The binder covered a patch of β-strands and adjoining loops on a WxcM-like domain-containing protein from Hymenobacteraceae. The strands were rich in threonine, with a glutamate and a lysine toward one side, while the loops mixed serines and aspartates with a few nonpolar side chains. All structures and binding outcomes described here came from computation, and none was measured.

Target sequence: MASVPYILKFDQFGSASEGFITTTQYADRLPFAVRRVFWTYDTPIDALRGNHANKTTEEVLVAVTGSVTIEAETSRGKNTFTLSSPNTGLYIPALCWTQITFSPDAVAICLASTDFDPQDYVHSYEEFKQLTAPR

Starting minibinder, 74 residues: GKYRVIEVKSPNGKIRVPVPDEVPDALFNHYQMMADIAEKKAKNMSPEERKAYLEKAKKAIENFVKLYLEKQKQ

A model of the two together, with the target as the first chain:
């Protein structure tokens, strides 16, 4: 069965008067061991990011501040997700084409299952559709 | 059809984008947040930069709404 993107909830500790810590761990909440972490900030308001799929890399995306929308497409269909809380993430499987927008104050962290590999990217939507076409 | 409007909540707001009601609440709220934050950032700009930035923000939101609706028709 092909993987689909889905929302993850993370443990959050603290209070409004003290502030919060949100955590996640491999095996309990993440469906993969994290090999790479990167973050996006100061994205221009008119930028449309993503516009690719990964051949093998799985990701979890978290909006640490602000708001992030993700339109995600797999062989199973299209879904739209909005992240606006730091204790919530979106699992993005391999072979998932995304389009992502950010509020101007957004900081998004991505946890990835592989080291950076430019050969793992599918930048052509037509190639993506070929890779995910029914047999 | 019914519409909601993305707009800045100030007397001098420069962003008004009508959005068809079939756009989900969460996505509408995201676009509203984009407009609110854009207006906040624009306050720190020169008058010429502010005008250009807010027009860019309005066009960006209009484009994102259009793209969403086009994909729903596929």
């Amino acid at each position: 069965m092909a993987s689909v993107p889905y929302i993850l909830k993370f443990d959050q500790f603290g209070s409004a008067s003290e502030g919060f810590i949100t955590t996640t761990q491999y095996a309990d909440r993440l469906p993969f061991a994290v090999r790479r972490v990167f973050w996006t900030y100061d994205t221009p308001i008119d930028a449309l990011r993503g516009n690719h799929a990964n051949k093998t890399t799985e990701e979890v995306l978290v909006a640490v501040t602000g708001s992030v929308t993700i339109e995600a497409e797999t062989s199973r269909g299209k879904n739209t997700f909005t992240l606006s809380s730091p204790n919530t993430g979106l699992y993005i499987p391999a072979l998932c084409w995304t389009q992502i927008t950010f509020s101007p104050d957004a900081v998004a962290i991505c946890l990835a299952s592989t080291d950076f590999d430019p050969q793992d990217y599918v930048h052509s939507y037509e190639e993506f559709k070929q890779l995910t076409a029914p047999r | 059809g019914k519409y909601r409007v993305i707009e800045v909540k100030s007397p001098n707001g420069k962003i008004r984008v009508p959005v068809p009601d079939e756009v989900p609440d969460a996505l509408f709220n995201h676009y509203q947040m984009m407009a609110d934050i854009a207006e906040k950032k624009a306050k720190n700009m020169s008058p010429e930069e502010r005008k250009a930035y807010l027009e860019k923000a309005k066009k960006a939101i209009e484009n994102f709404v259009k793209l969403y609706l086009e994909k729903q028709k596929q």

The binder met this surface with two helices. On its first helix, H30 lay against target S67, V68 and T69, and I37 reached the target loop at P104 and D105. Its second helix ran past target I45, D46 and L48 toward Q99. Each candidate was made from the template, meaning the best design up to that point.

H30R, in the binder's first helix, came out far behind the starting design in the prediction. The histidine had hydrogen-bonded to target S67 and T101 while resting against V68, T69 and F102. The arginine variant could not be placed reliably, and a long, charged chain was probably a poor substitute for a compact ring between those polar groups.

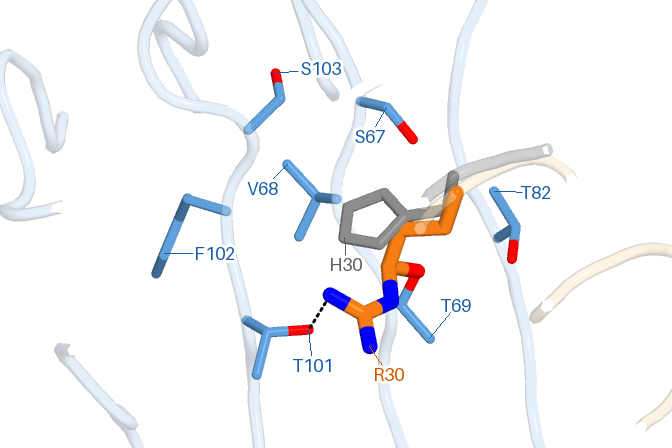
H30R near target S67, T69 and T101, with the old side chain in gray, the new one in orange and target residues in blue. Throughout, dashed lines are the polar contacts of just the one model drawn; the text follows the consensus of the predictions, so the two can differ.

With A57V, in the second helix, predicted affinity fell. The alanine had sat against target I45, and the variant's position on the target was uncertain. Valine is chemically a reasonable partner for isoleucine, so the difficulty may have been its extra bulk or its weaker preference for a helix.

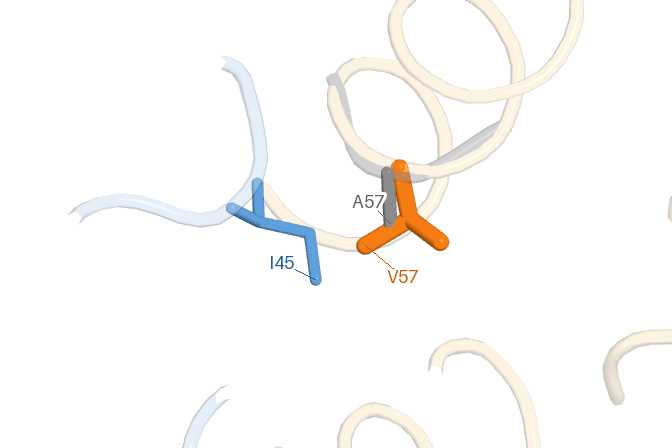
A57V beside target I45.

K71D was far inferior by the score. The binder's lysine, late in the second helix, had formed a hydrogen bond with target Q99. No dependable arrangement emerged for the aspartate, which would have had less reach and brought a negative charge near target E71.

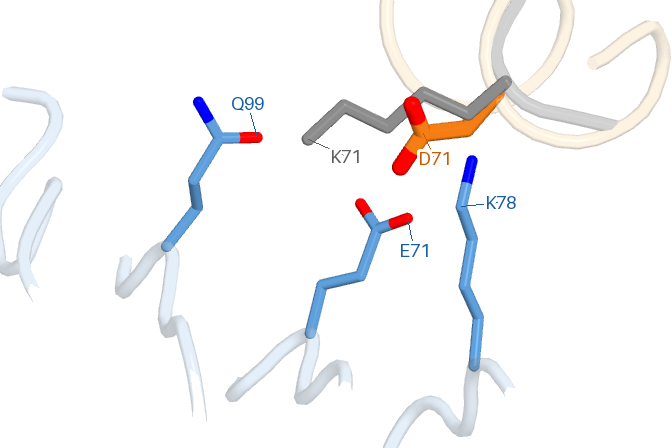
K71D laid onto the template's pose, with target E71, K78 and Q99.

H30Y put a larger ring on the first helix, and predicted affinity fell steeply. The model did not settle on a bound position. Tyrosine is aromatic, but its hydroxyl lies much farther out than histidine's ring nitrogens, so it probably could not reproduce the bonds to target S67 and T101.

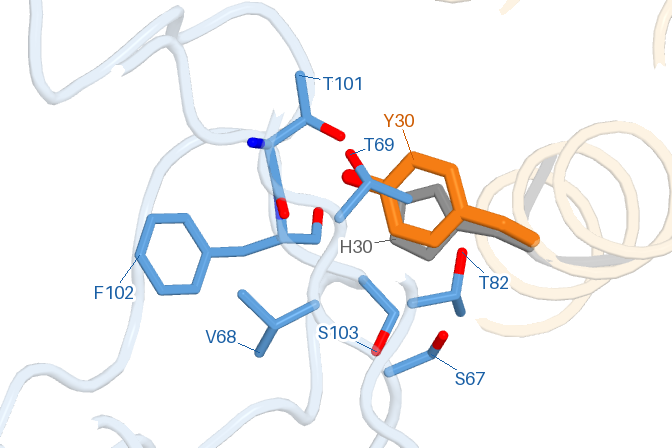
H30Y overlaid on the template's pose, among target S67, T69, T101 and F102.

The F64S candidate finished far behind in the prediction. From the second helix, the phenylalanine had lain across target D46, L48 and T101, spanning loop and strand. Serine could cover little of that surface, which may be why the variant lacked a convincing placement.

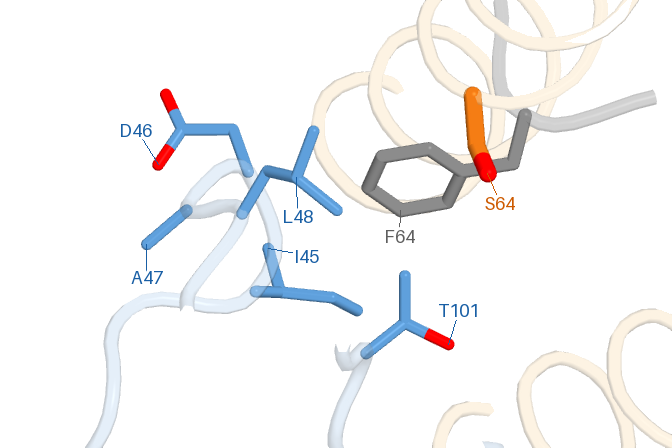
F64S facing target D46, L48 and T101.

K71R came out ahead in the prediction and became the template. Arginine kept the lysine's hydrogen bond to target Q99 and also lay against target E71. Its longer reach and broad, positively charged end plausibly suited a site with both an amide and a carboxylate.

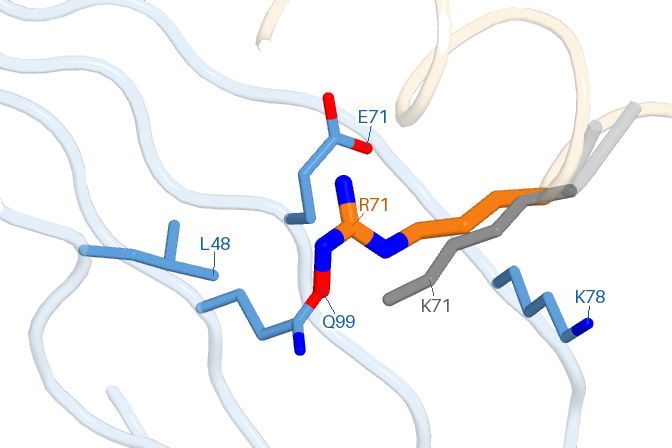
K71R with target E71, K78 and Q99.

On this template, F64R made predicted affinity fall sharply. The ring had rested on target D46 and T101, whereas the arginine variant had no well-defined binding geometry. A positive charge near an aspartate might look attractive, but it apparently could not replace the flat, nonpolar face.

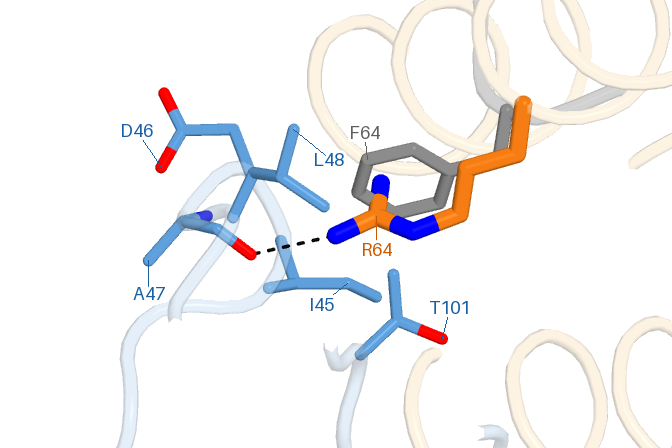
F64R near target D46, L48 and T101.

F64K was also far inferior by the score. The ring's packing against target D46 and T101 again gave way to an uncertain complex. Lysine's hydrocarbon stem is thin and flexible, and its charged tip would be costly to shield from water.

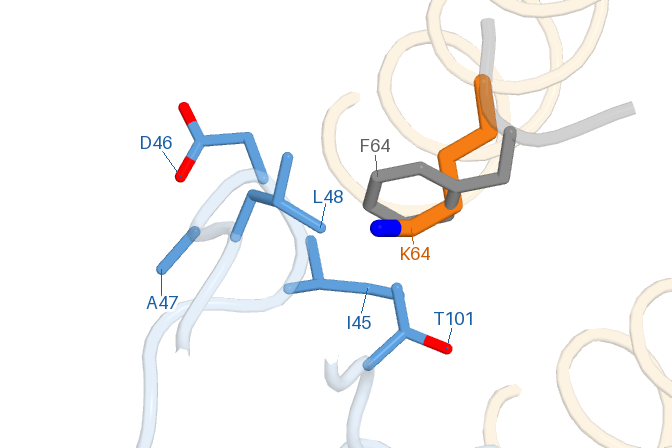
F64K alongside target D46, L48 and T101.

H30M left the design far behind the template in the prediction. Methionine can adapt to many spaces, but it cannot supply histidine's hydrogen bonds to target S67 and T101. Although there was no trustworthy structure to inspect, the result suggested that nonpolar filling alone was insufficient here.

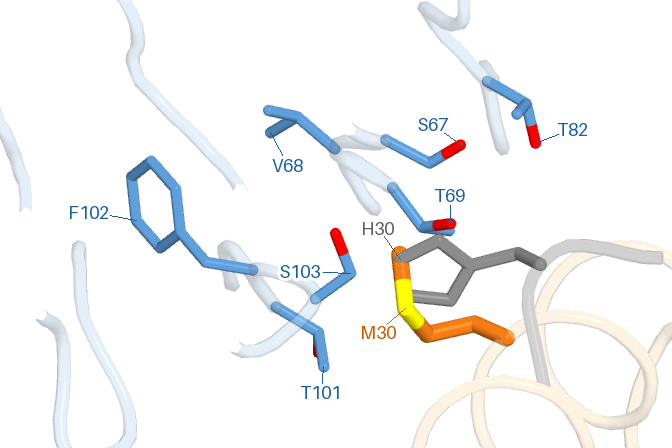
H30M amid target S67, V68, T69 and T101.

For K41G, on the first helix, the fall in predicted affinity was large. The lysine had only grazed target P104 in the template, and the variant could not be positioned with confidence, so the contacts did not explain the loss. Glycine may have loosened the helix itself.

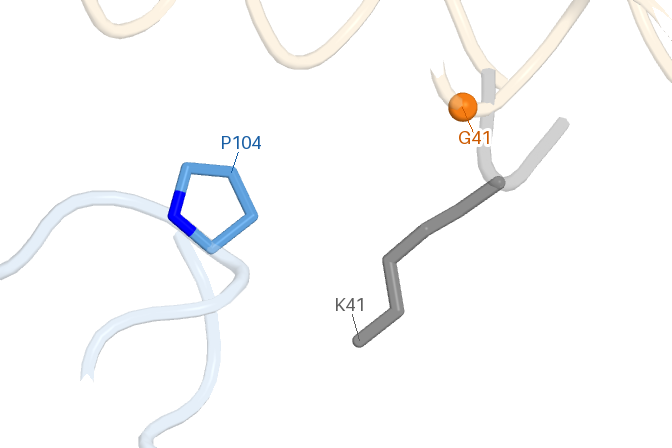
K41G next to target P104.

A26N was superior by the score and was carried forward alongside K71R. The alanine, on the first helix, had scarcely reached target T82, whereas asparagine settled against it. A somewhat longer, polar side chain seemed a good match for a threonine on the face of a strand.

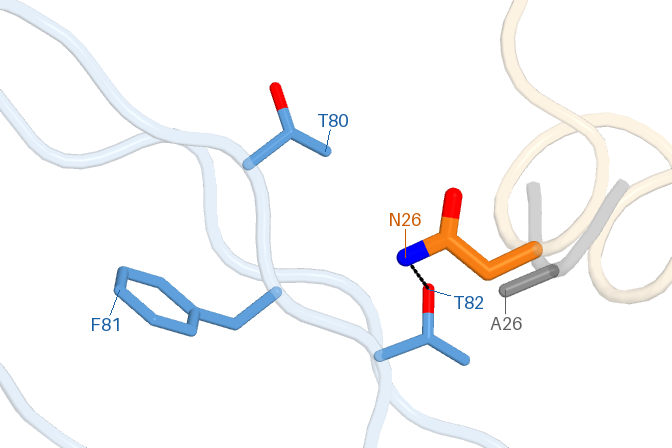
A26N over target T80, F81 and T82.

N26G removed that side chain, and predicted affinity fell. Glycine made a backbone hydrogen bond to target T82 but gave up the asparagine's packing. Elsewhere, binder Y68 came against target E71, while binder R71 lost its salt bridge to that glutamate. Either loss, or a more flexible helix, could have contributed.

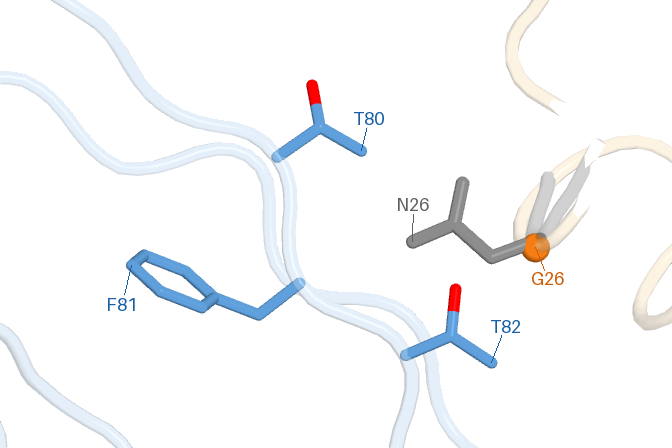
N26G beside the target strand from T80 to T82.

R71S was about level by the score, and the template kept arginine. In that template, binder R71 formed salt bridges with target E71 and E73 and touched Q99, but also sat near the like charge of target K78. Serine hydrogen-bonded to target E71 and retained a backbone hydrogen bond to K78, while binder F64 lost contact with target L48. The new bond and relief from repulsion may have offset the losses.

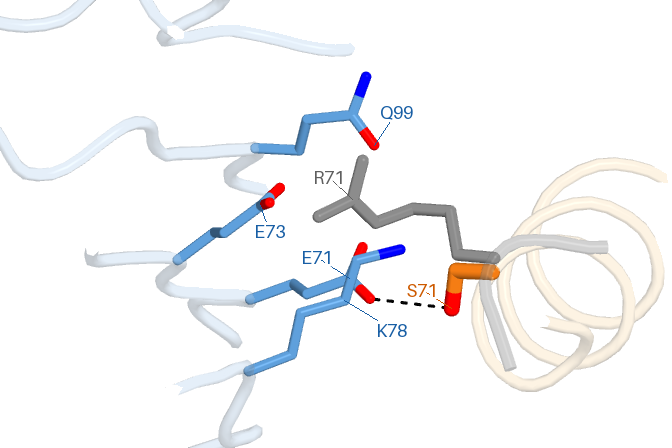
R71S with target E71, E73, K78 and Q99.

R71V came out behind in the prediction. Valine simply leaned on target K78, without arginine's salt bridges or backbone hydrogen bond. Taken with the serine and aspartate results, this suggested that a favorable polar contact with target E71 mattered more than side-chain length.

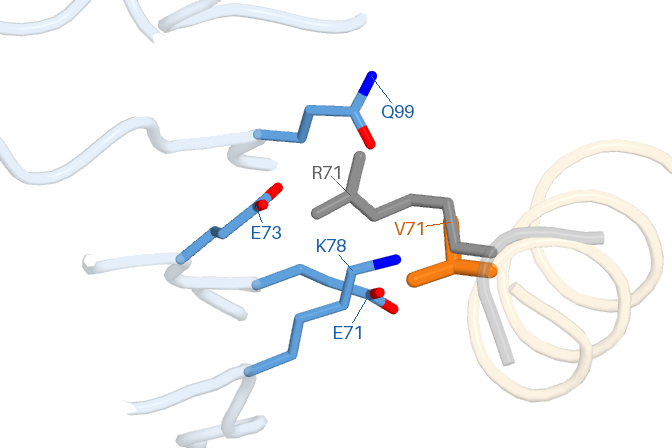
R71V among target E71, E73, K78 and Q99.

I37L left predicted affinity essentially unchanged and was not kept. Isoleucine had touched target P104 and D105, while leucine touched only the proline. Binder N26 gained a hydrogen bond to the backbone of target T80, binder L27 met the same threonine, and binder K41 formed a salt bridge with target D105. These added contacts brought no evident net benefit.

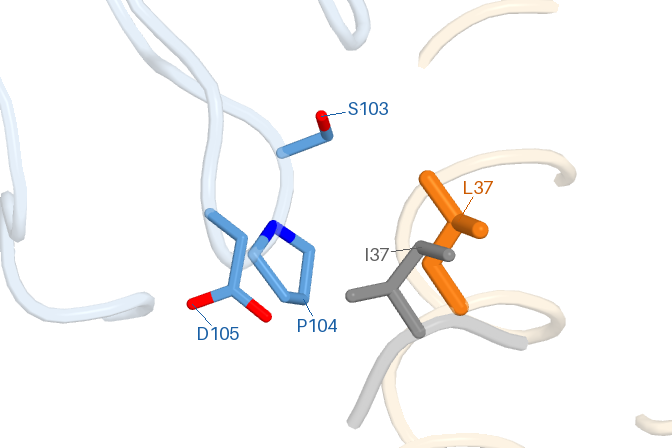
I37L against target S103, P104 and D105.

The Y68E candidate was inferior by the score. The tyrosine, on the second helix, had only brushed target E71 and T80, and glutamate put a negative charge beside the former. Binder R71 lost its salt bridge to target E71 and hydrogen-bonded to target T80, while binder Q74 gained a backbone hydrogen bond to target K78. Repulsion and the broken charge pair probably outweighed those gains.

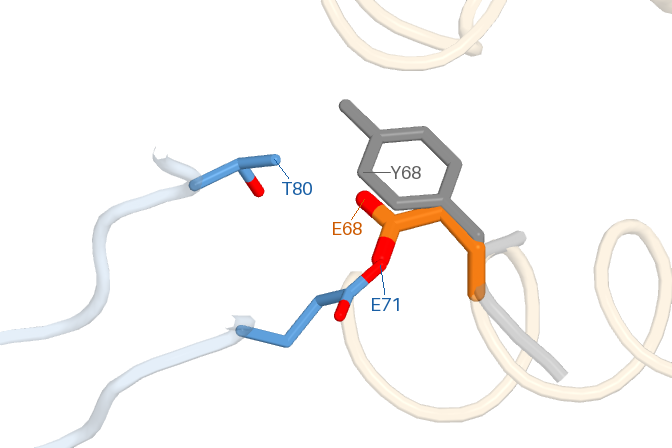
Y68E near target E71 and T80.

K56R roughly tied with the template in the prediction, so lysine stayed. Either side chain at this second-helix position lay along target D46 and formed a salt bridge with it, and binder L27 picked up a contact with target T80 in the variant. The aspartate seemed equally well served by either positive group.

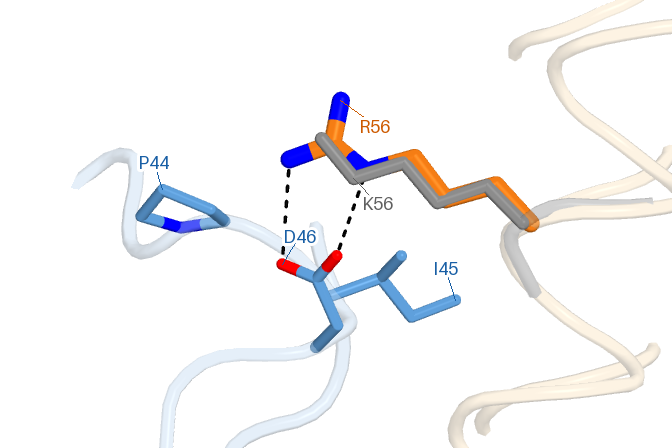
K56R beside target P44, I45 and D46.

With I37A, predicted affinity rose, and the edit joined the template. Alanine still touched target P104 and D105 despite its size. Along the same helix, binder L27, M33 and M34 gained contacts with target T80, S84 and F102, respectively. Trimming the side chain may have let the helix seat more closely than isoleucine or leucine allowed, and alanine's preference for helices could also have helped.

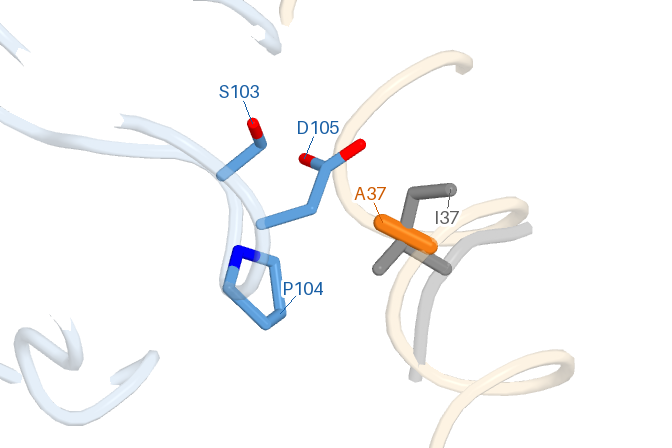
I37A at the target loop of S103, P104 and D105.

F64R, repeated on the updated template, came out far behind in the prediction. This time the arginine could be placed: it formed a salt bridge with target E71 and still touched T101, but abandoned the ring's contacts with target D46, A47 and L48. Binder K56 and A60 met target I45 and binder R71 bonded to the backbone of target A72, while binder M34 lost target F102. The new interactions apparently could not make up for the ring's fit against the loop.

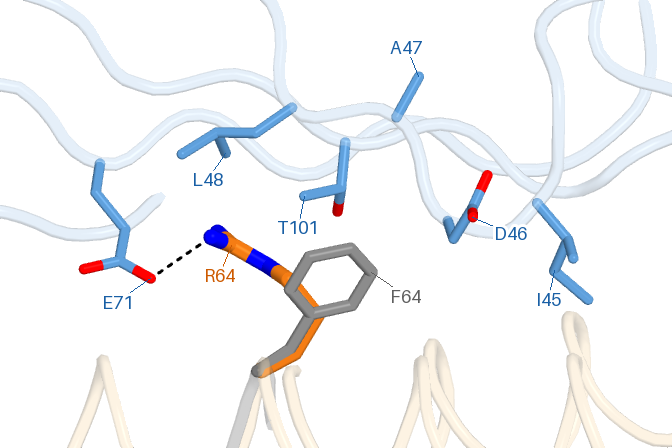
F64R with target D46, A47, L48, E71 and T101.

The best design overall carried A26N+I37A+K71R. It was far superior to the start by the score, and its interface was predicted with confidence.

Final sequence: GKYRVIEVKSPNGKIRVPVPDEVPDNLFNHYQMMADAAEKKAKNMSPEERKAYLEKAKKAIENFVKLYLERQKQ

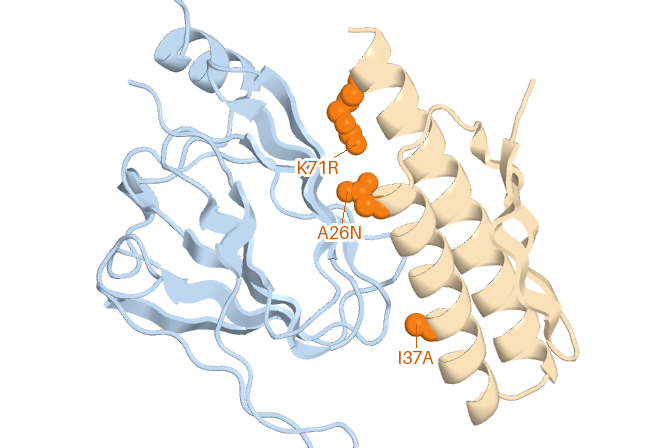
The final complex, with the target in pale blue, the binder in pale orange and side chains that differ from the start as orange spheres.

For this target, the predictions favored a binder anchored by H30 and F64. The histidine supplied a compact ring that hydrogen-bonded to target S67 and T101, and the phenylalanine covered the target loop from D46 to L48. Every replacement tried at either position carried a large predicted cost. Around these anchors, the preferred binder had alanine at 37 against target P104 and at 57 near target I45, asparagine at 26 against target T82, and lysine or arginine at 56 for target D46. At binder position 71, arginine or serine offered a suitable polar partner for target E71. The predictions argued against acidic side chains at binder positions 68 and 71, valine at 57 or 71, glycine at helical positions 26 and 41, and trading the packing of F64 for a salt bridge.